Editing an antibody against a KTSC domain-containing protein

The target, a KTSC domain-containing protein from Pseudomonadota: MKRRRVDSTNITSIGYDERTKILEIEFNSGSTYQYNNVPVSEYIKLINADSVGKHFHQNIKNNYGFKKL

The starting antibody Fv, with its heavy chain (HC) and light chain (LC) each numbered sequentially: VH: EVHLVESGGALVKPGGSLKLSCAASGFTFSSSQMSWVRQTPDKRLEWVATIYGKGLSTYYPDSVKGQFTISRDNAKNTLYLQMSSLKSEDTAMYYCSIGDNYGMEYWGQGTSVTVSS VL: DVLMTQTPLSLPVSLGDQASISCKSSQSVGNDPFNSDLEWYLQKPGQSPKLLVYKISDRLSGVPDRFSGSGSGTDFTLKISRVEAEDLGTYYCFQSAYQPHAFGGGTKLEIK

Here is the predicted structure of the unmutated complex.
Amino acid sequence: MKRRRVDSTNITSIGYDERTKILEIEFNSGSTYQYNNVPVSEYIKLINADSVGKHFHQNIKNNYGFKKL
Amino acid sequence: EVHLVESGGALVKPGGSLKLSCAASGFTFSSSQMSWVRQTPDKRLEWVATIYGKGLSTYYPDSVKGQFTISRDNAKNTLYLQMSSLKSEDTAMYYCSIGDNYGMEYWGQGTSVTVSS
Amino acid sequence: DVLMTQTPLSLPVSLGDQASISCKSSQSVGNDPFNSDLEWYLQKPGQSPKLLVYKISDRLSGVPDRFSGSGSGTDFTLKISRVEAEDLGTYYCFQSAYQPHAFGGGTKLEIK
Repeated sequence: MKRRRVDSTNITSIGYDERTKILEIEFNSGSTYQYNNVPVSEYIKLINADSVGKHFHQNIKNNYGFKKL
Repeated sequence: EVHLVESGGALVKPGGSLKLSCAASGFTFSSSQMSWVRQTPDKRLEWVATIYGKGLSTYYPDSVKGQFTISRDNAKNTLYLQMSSLKSEDTAMYYCSIGDNYGMEYWGQGTSVTVSS
Repeated sequence: DVLMTQTPLSLPVSLGDQASISCKSSQSVGNDPFNSDLEWYLQKPGQSPKLLVYKISDRLSGVPDRFSGSGSGTDFTLKISRVEAEDLGTYYCFQSAYQPHAFGGGTKLEIK
């Protein structure tokens, strides 16, 4: 999945596949997670947030299923 | 105050089916991740299913995949576990739990399932 | 699958002793400082499990500070600095970083 780098203390890059609804996040630790069944509207909010890290923790981290790669 | 109450545990014969319920109150049910965890007679704990509040993704270990189905009814604040093709190794105490910012902070009292001839 | 191995299986103590419980994972689960999904649970006789520690080392509200979680990577420890009678029971570690999620086999803390 293609990812873009973001300006965050915790997150290195974010990718999204609208076809599969998978949100992929690379953390500064080097670990990569895929979040499942994430609507495109949630991805748009995340990438446009004032703080990407804060938005992720508040709205995504505990609310969507995931797989650690 | 968060309350979880499991029900539906019974004695069933091998190959039988059973549907467990977990009635929930005291929190925002529709956004919570919820799980079923079982404890076998040897006291081992086994995670058996999770359903997420958004996107409604479901997850199972291979040991019960295709055998168990987790579901939720947000209007009734109730979590379910549909079990089919039950085997003696499915004998356990079944707990429901809420996963939130702190892991599985709240657990019910459990409901007992016995699979025996 | 991630295997969670707890040692010892049984830990006899006198009240007031220090206790240390080890949990080892077959692959790294605690390297993410923001997504560490390693937890410790206590089950007292006749009760449901109760969460004590999440994110490796964070105590749930109301958990005494004599409980201390630590570790990283594949090696994790729960320490009790001074065991009290209310601490007796079975301790389980739990990982939710990888599916399937997995508990350790348990460590029974009991009086000598």

All structures and binding changes here were computed from predicted interfaces, and none was measured.

Round 1. LC A97L ranked about level with the starting design. Alanine at this CDR-L3 position only grazed the target's Lys68, whereas leucine packed against both Lys68 and Tyr33. LC Tyr98 also gained a hydrogen bond to Lys68, but LC Asp32 lost its salt bridge to that lysine and its hydrogen bond to target Ser31. The gains and losses may have cancelled, and the starting design remained the parent sequence.

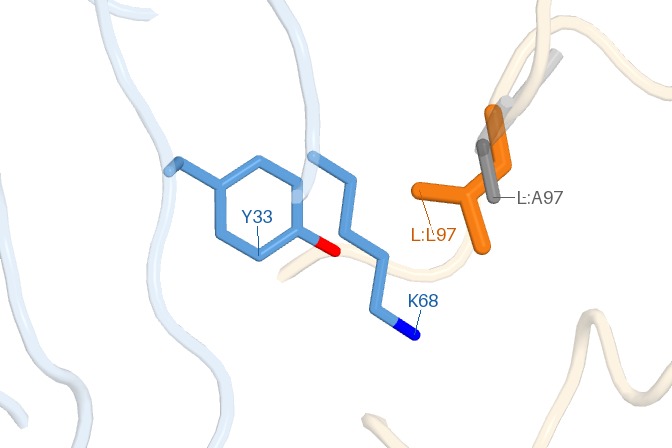
LC A97L beside target Tyr33 and Lys68, with the old side chain in gray, the new one in orange and target residues in blue. These views use one predicted model apiece and draw its polar contacts as dashes; a bond that most other predictions lack is treated as absent in the text.

Round 2. With HC G55S, predicted binding was weaker. The glycine in CDR-H2 had hydrogen-bonded through its backbone to Asn37 in a target loop, and the serine variant could not be placed reliably on the target. Glycine can adopt backbone angles that strain other residues, so this turn may have depended on that freedom. Gly55 stayed.

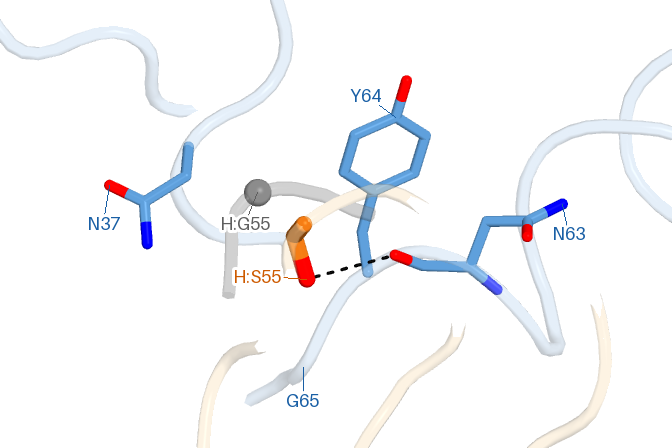
HC G55S with target Asn37, Asn63, Tyr64 and Gly65.

Round 3. HC D100E ranked higher and became the parent sequence. Aspartate at this CDR-H3 position had hardly reached the target's helical Asn62. Glutamate made a backbone hydrogen bond to it, while neighboring HC Asn101 lost its own bond to the same residue. The charge was unchanged and the longer side chain found no target partner, so any benefit probably came from how the loop settled.

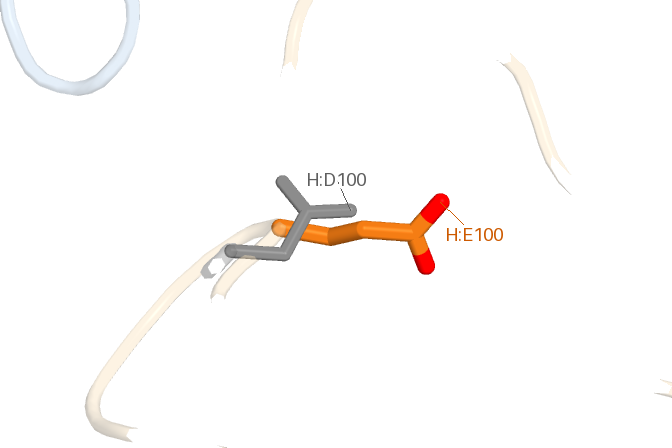
HC D100E, with no target residue near enough to be drawn.

Round 4. LC Q99W scored above the parent sequence. Glutamine in CDR-L3 had only brushed Phe66, on a target strand. Tryptophan packed against that residue and hydrogen-bonded to its backbone, and HC Gln33 picked up a hydrogen bond to target Asn62. An indole offers both a broad aromatic face and a hydrogen-bond donor, which plausibly suited a site with a phenylalanine and an accessible backbone. The edit was carried forward.

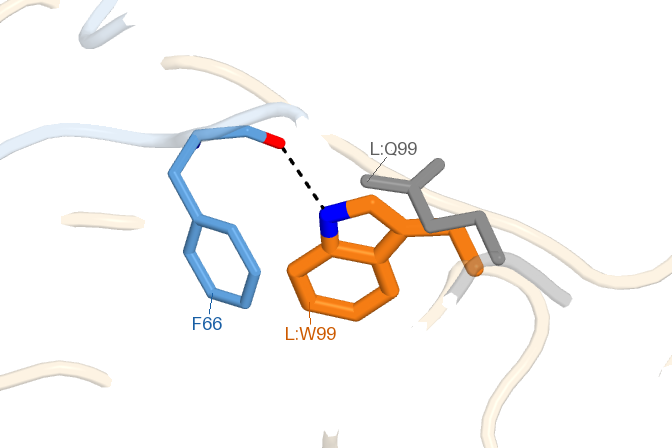
LC Q99W next to target Phe66.

Round 5. HC E100D + LC P100S was expected to be a much weaker binder. HC Glu100 had bonded to target Asn62 through its backbone, while LC Pro100 had no consistent contact with the target. The variant had no dependable binding pose. Since earlier designs had docked with HC Asp100, suspicion fell on the loss of proline, whose rigid ring may have shaped CDR-L3 beside the new Trp99. The serine was never tested alone, however, and neither edit was kept.

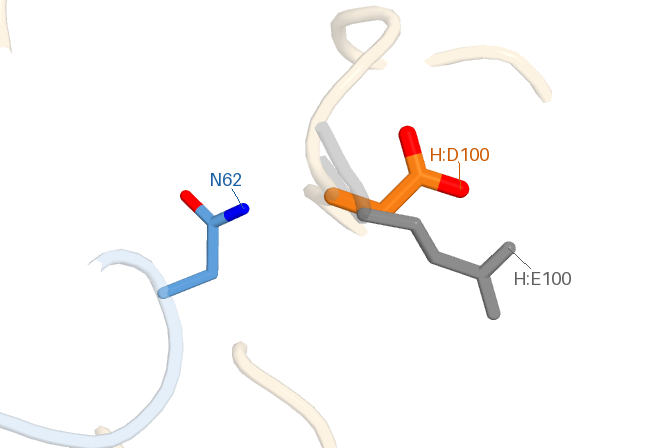
HC E100D with target Asn62.

Round 6. HC Y59I ranked far lower than the parent sequence. This CDR-H2 tyrosine had lain against the target's Gly65 and hydrogen-bonded to Asn36 and the backbone of Phe66. Isoleucine made no lasting contact, and HC Gly55 also lost its bond to target Asn37. A flat ring can sit close over a glycine while its hydroxyl reaches polar partners, and a shorter, branched hydrocarbon apparently could do neither job. Tyr59 was retained.

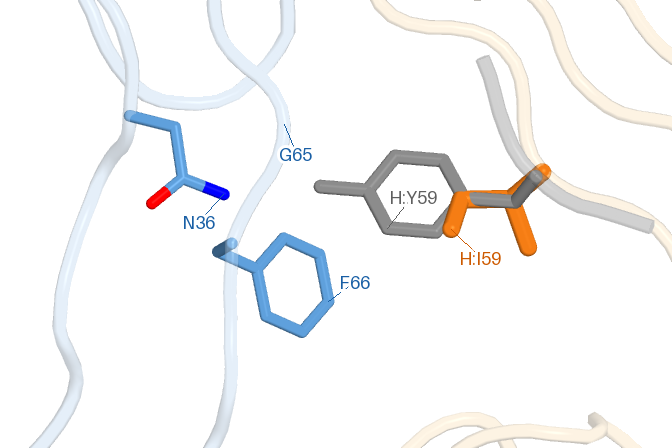
HC Y59I with target Asn36, Gly65 and Phe66.

Round 7. HC N101K left predicted binding about the same. The CDR-H3 asparagine had a backbone hydrogen bond to target Lys61, whereas lysine merely skimmed Asn62. HC Tyr102 also stopped packing on target His57. Meanwhile, LC Asn35 traded its hydrogen bond to target Tyr33 for one to Lys61 and packed on Phe27. The contacts seemed to reshuffle without a net gain, and the parent sequence stood.

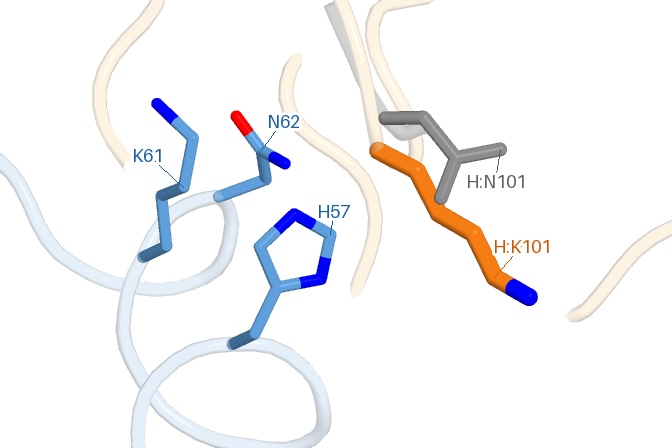
HC N101K near target His57, Lys61 and Asn62.

Round 8. HC N101S also scored level with the parent sequence. Serine kept the backbone hydrogen bond to target Lys61 and added one to Asn62, while LC Asn35 lost its bond to target Tyr33. With a long, charged residue and a small, polar one both tolerated, the side chain at HC position 101 appeared to matter little. Asparagine stayed.

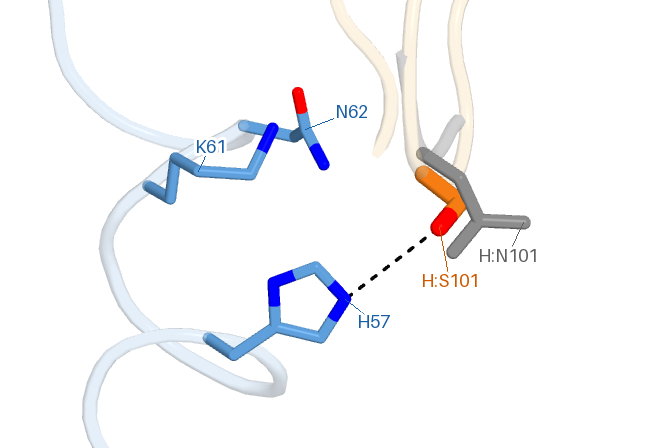
HC N101S near target His57, Lys61 and Asn62.

Round 9. For HC S31R + LC D32P, predicted binding was far weaker. HC Ser31 in CDR-H1 had been at the fringe of target Asn62 and Asn63. LC Asp32 in CDR-L1 had been much more involved, hydrogen-bonding to target Ser31 and Tyr33, packing on Tyr33 and forming a salt bridge with Lys68. No reliable pose emerged for the variant. Proline could not supply that polar network and may have distorted the loop, though the bulky arginine could have contributed too. Both edits were dropped.

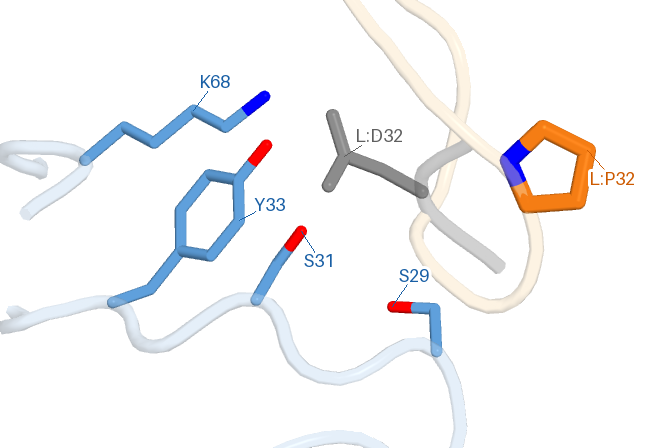
LC D32P laid onto the earlier design's pose, with target Ser29, Ser31, Tyr33 and Lys68.

Round 10. LC D32F ranked far lower and likewise left the pose uncertain. This time the aspartate alone had changed. Its small carboxylate had sat among the hydroxyls of target Ser31 and Tyr33 and the positive charge of Lys68, where a phenyl ring would add bulk without matching any of those groups. Round 1 had lost the salt bridge at no net cost, so the fit of the whole polar cluster probably mattered more than that one link. Asp32 was kept.

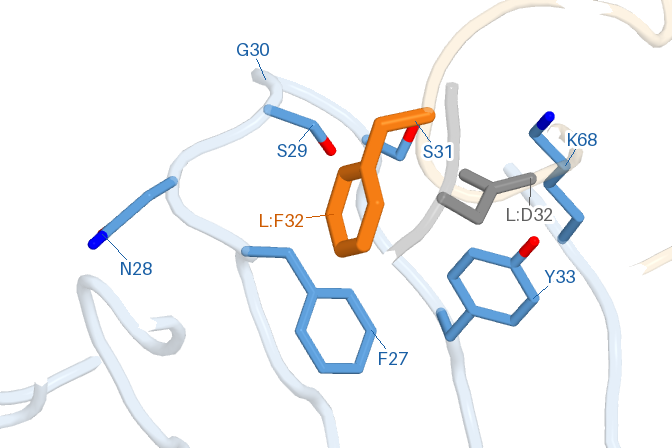
LC D32F laid onto the earlier design's pose, with target Phe27, Asn28, Ser29, Gly30, Ser31, Tyr33 and Lys68.

Round 11. HC Y102W + LC S36D was expected to be a stronger binder, and both edits entered the parent sequence. In CDR-H3, tryptophan packed on the target's helical His57 and Lys61, as tyrosine had, but with a larger ring. In CDR-L1, a serine with no regular partner became an aspartate that formed a salt bridge with the same Lys61. LC Asn35 lost its hydrogen bond to target Tyr33. Pairing a lysine's greasy stem with a ring and its tip with an acid made chemical sense, but each edit's share was unknown.

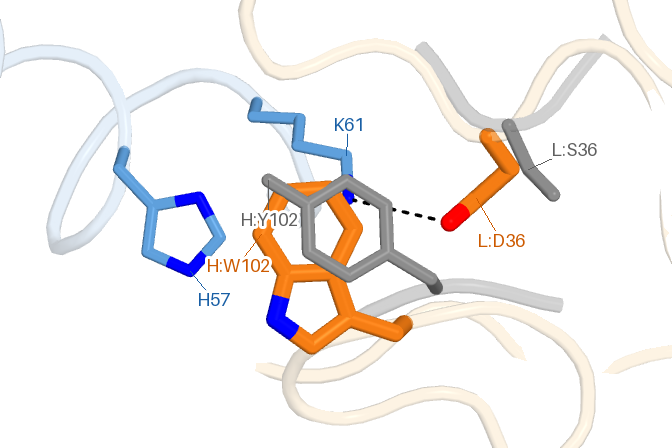
HC Y102W + LC S36D with target His57 and Lys61.

Round 12. HC Y59R + HC N101L scored far below the parent sequence. Tyr59 had engaged target Asn36, Gly65 and Phe66, and Asn101 had bonded through its backbone to Lys61 and Asn62. After the edits, the complex could not be modelled with confidence. Position 59 had already proved sensitive and position 101 tolerant, so swapping the ring for a flexible, charged arginine was the likelier cause, although the leucine could not be cleared. The pair was discarded.

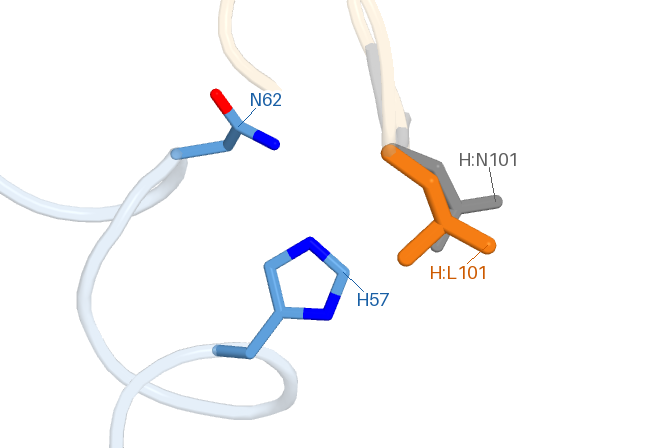
HC N101L with target His57 and Asn62.

Round 13. With HC S32G + LC N35M, predicted binding was stronger. The CDR-H1 serine had made only glancing contact with target Asn62 and Asn63, and glycine formed a backbone hydrogen bond to Asn63, perhaps by letting the loop approach more closely. In CDR-L1, asparagine had packed only on target Tyr33, while the flexible, nonpolar methionine spread across Phe27, Tyr33, Phe56 and Lys61. Either edit could have helped, and both were carried forward.

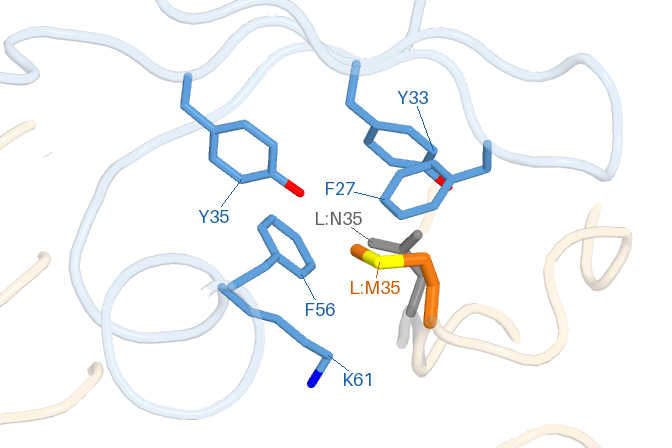
LC N35M among target Phe27, Tyr33, Tyr35, Phe56 and Lys61.

Round 14. HC G55L + LC M35Q ranked lower and was set aside. Leucine packed on target Asn37 but lacked the backbone hydrogen bond that glycine had made. Glutamine stayed against target Tyr33 and hydrogen-bonded to Tyr35, giving up methionine's packing on Phe27, Phe56 and Lys61. The result agreed with the preference for HC Gly55 in round 2, though placing a polar amide in an aromatic patch may also have carried a cost.

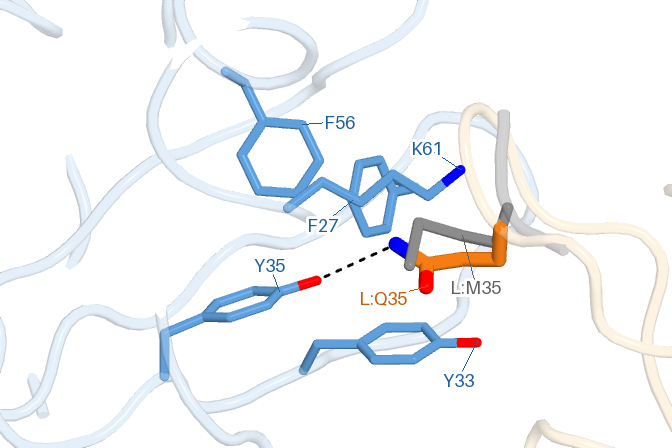
LC M35Q among target Phe27, Tyr33, Tyr35, Phe56 and Lys61.

Round 15. HC W102T + LC M35W was expected to be a far weaker binder. Threonine lost the HC tryptophan's packing on target His57 and Lys61 and only grazed Asn62, and HC Asn101 lost its backbone bond to Lys61. The new LC tryptophan touched the same target residues as methionine had. That pointed toward the missing CDR-H3 ring, although crowding at LC position 35 could not be excluded. The parent sequence was unchanged.

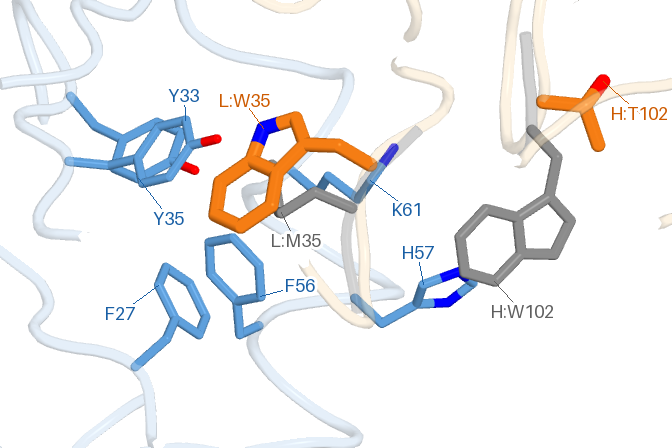
LC M35W + HC W102T with target Phe27, Tyr33, Tyr35, Phe56, His57 and Lys61.

Round 16. HC Y59S + HC N101Y scored well below the parent sequence, a large drop. Serine held none of Tyr59's contacts, and Tyr101 kept the backbone bond to target Asn62 but not to Lys61. HC Gln33 and Tyr52 lost contacts with Asn62, and LC Asp32 lost its bond to target Ser31 while gaining packing on Ser29. A new salt bridge from HC Lys54 to target Glu42 did not compensate. A hydroxyl without the ring's reach seemed inadequate at position 59, though the bulky Tyr101 may have shared the blame. Neither edit was kept.

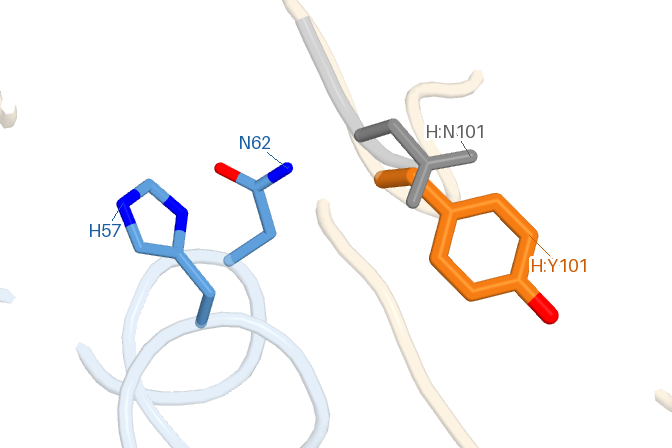
HC N101Y with target His57 and Asn62.

Round 17. LC M35G ranked about the same as the parent sequence. Glycine gave up all of methionine's packing on target Phe27, Tyr33, Phe56 and Lys61, while adjacent LC Phe34 gained contact with Lys61, perhaps filling in. Methionine's packing therefore looked dispensable, suggesting that the gain in round 13 owed more to HC Gly32 or to removing the asparagine. Met35 stayed, as the edit offered no advantage.

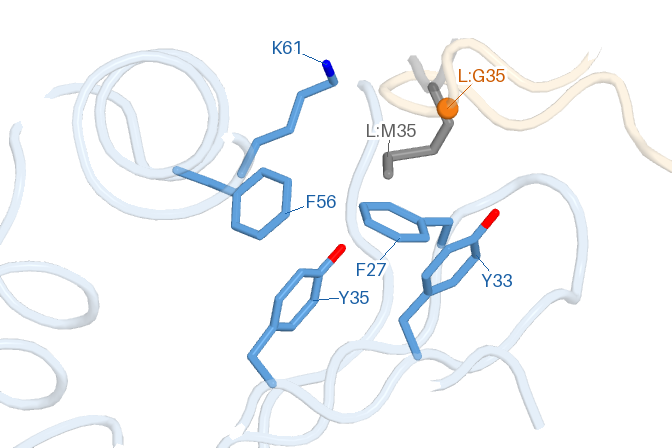
LC M35G among target Phe27, Tyr33, Tyr35, Phe56 and Lys61.

Round 18. LC D37G left predicted binding essentially unchanged and was not adopted. This CDR-L1 aspartate had hydrogen-bonded to target Tyr33 and formed a salt bridge with Lys68, and glycine made neither contact. LC Asp32 engaged the same target residues, which may have made a second acid redundant. Similar-looking contacts had thus given very different results when edited.

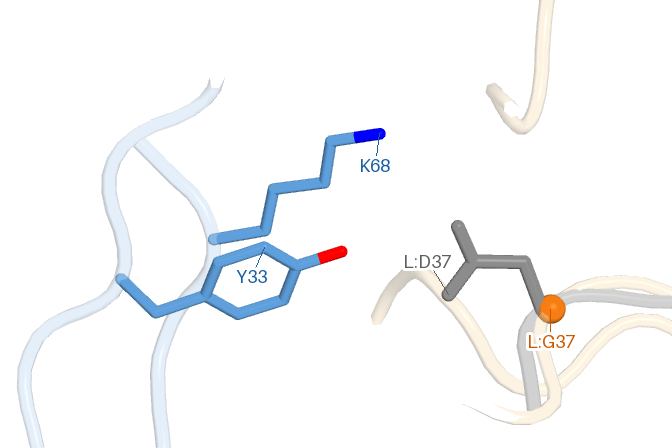
LC D37G with target Tyr33 and Lys68.

The best design overall was the parent sequence from round 13, which ranked far higher than the starting design and had a confidently predicted interface. It carried HC S32G + HC D100E + HC Y102W + LC N35M + LC S36D + LC Q99W.

Its sequence: VH: EVHLVESGGALVKPGGSLKLSCAASGFTFSSGQMSWVRQTPDKRLEWVATIYGKGLSTYYPDSVKGQFTISRDNAKNTLYLQMSSLKSEDTAMYYCSIGENWGMEYWGQGTSVTVSS VL: DVLMTQTPLSLPVSLGDQASISCKSSQSVGNDPFMDDLEWYLQKPGQSPKLLVYKISDRLSGVPDRFSGSGSGTDFTLKISRVEAEDLGTYYCFQSAYWPHAFGGGTKLEIK

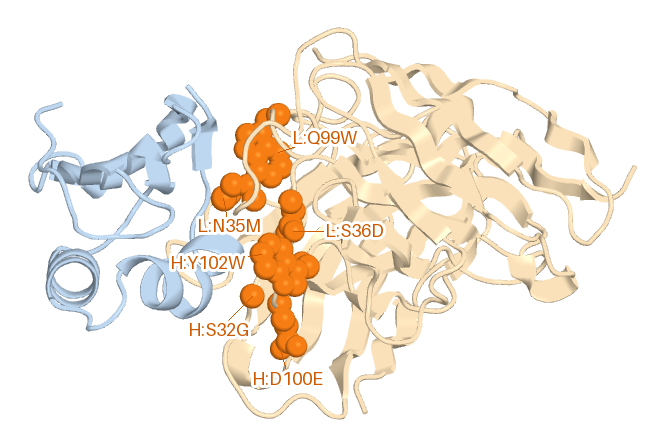
The whole final complex, with the target in pale blue, the binder in pale orange and side chains that differ from the start as orange spheres.

For this target, the predictions favor aromatic residues at specific sites. HC Tyr59 should lie over target Gly65 and bond to Asn36 and Phe66, and LC Trp99 should meet both the side chain and backbone of Phe66. A large ring at HC position 102 appears to suit target His57 and Lys61, with an acid at LC position 36 nearby, although those two gains were never separated. HC Tyr52, HC Lys54 and LC Phe34 also packed on the target in the final model but were never varied.

The predictions also favor a small acid at LC position 32, facing target Ser31, Tyr33 and Lys68. Along target Asn37, Asn62 and Asn63, they favor backbone hydrogen bonds, with glycine at HC position 55, glutamate at HC position 100 and possibly glycine at HC position 32. HC position 101 and LC positions 35, 37 and 97 each allowed some change at no net cost. The edits to avoid are those that remove HC Tyr59, put a bulky nonpolar residue at LC position 32 or add a side chain to HC Gly55, and probably those that shrink HC Trp102 to a small residue or replace LC Pro100.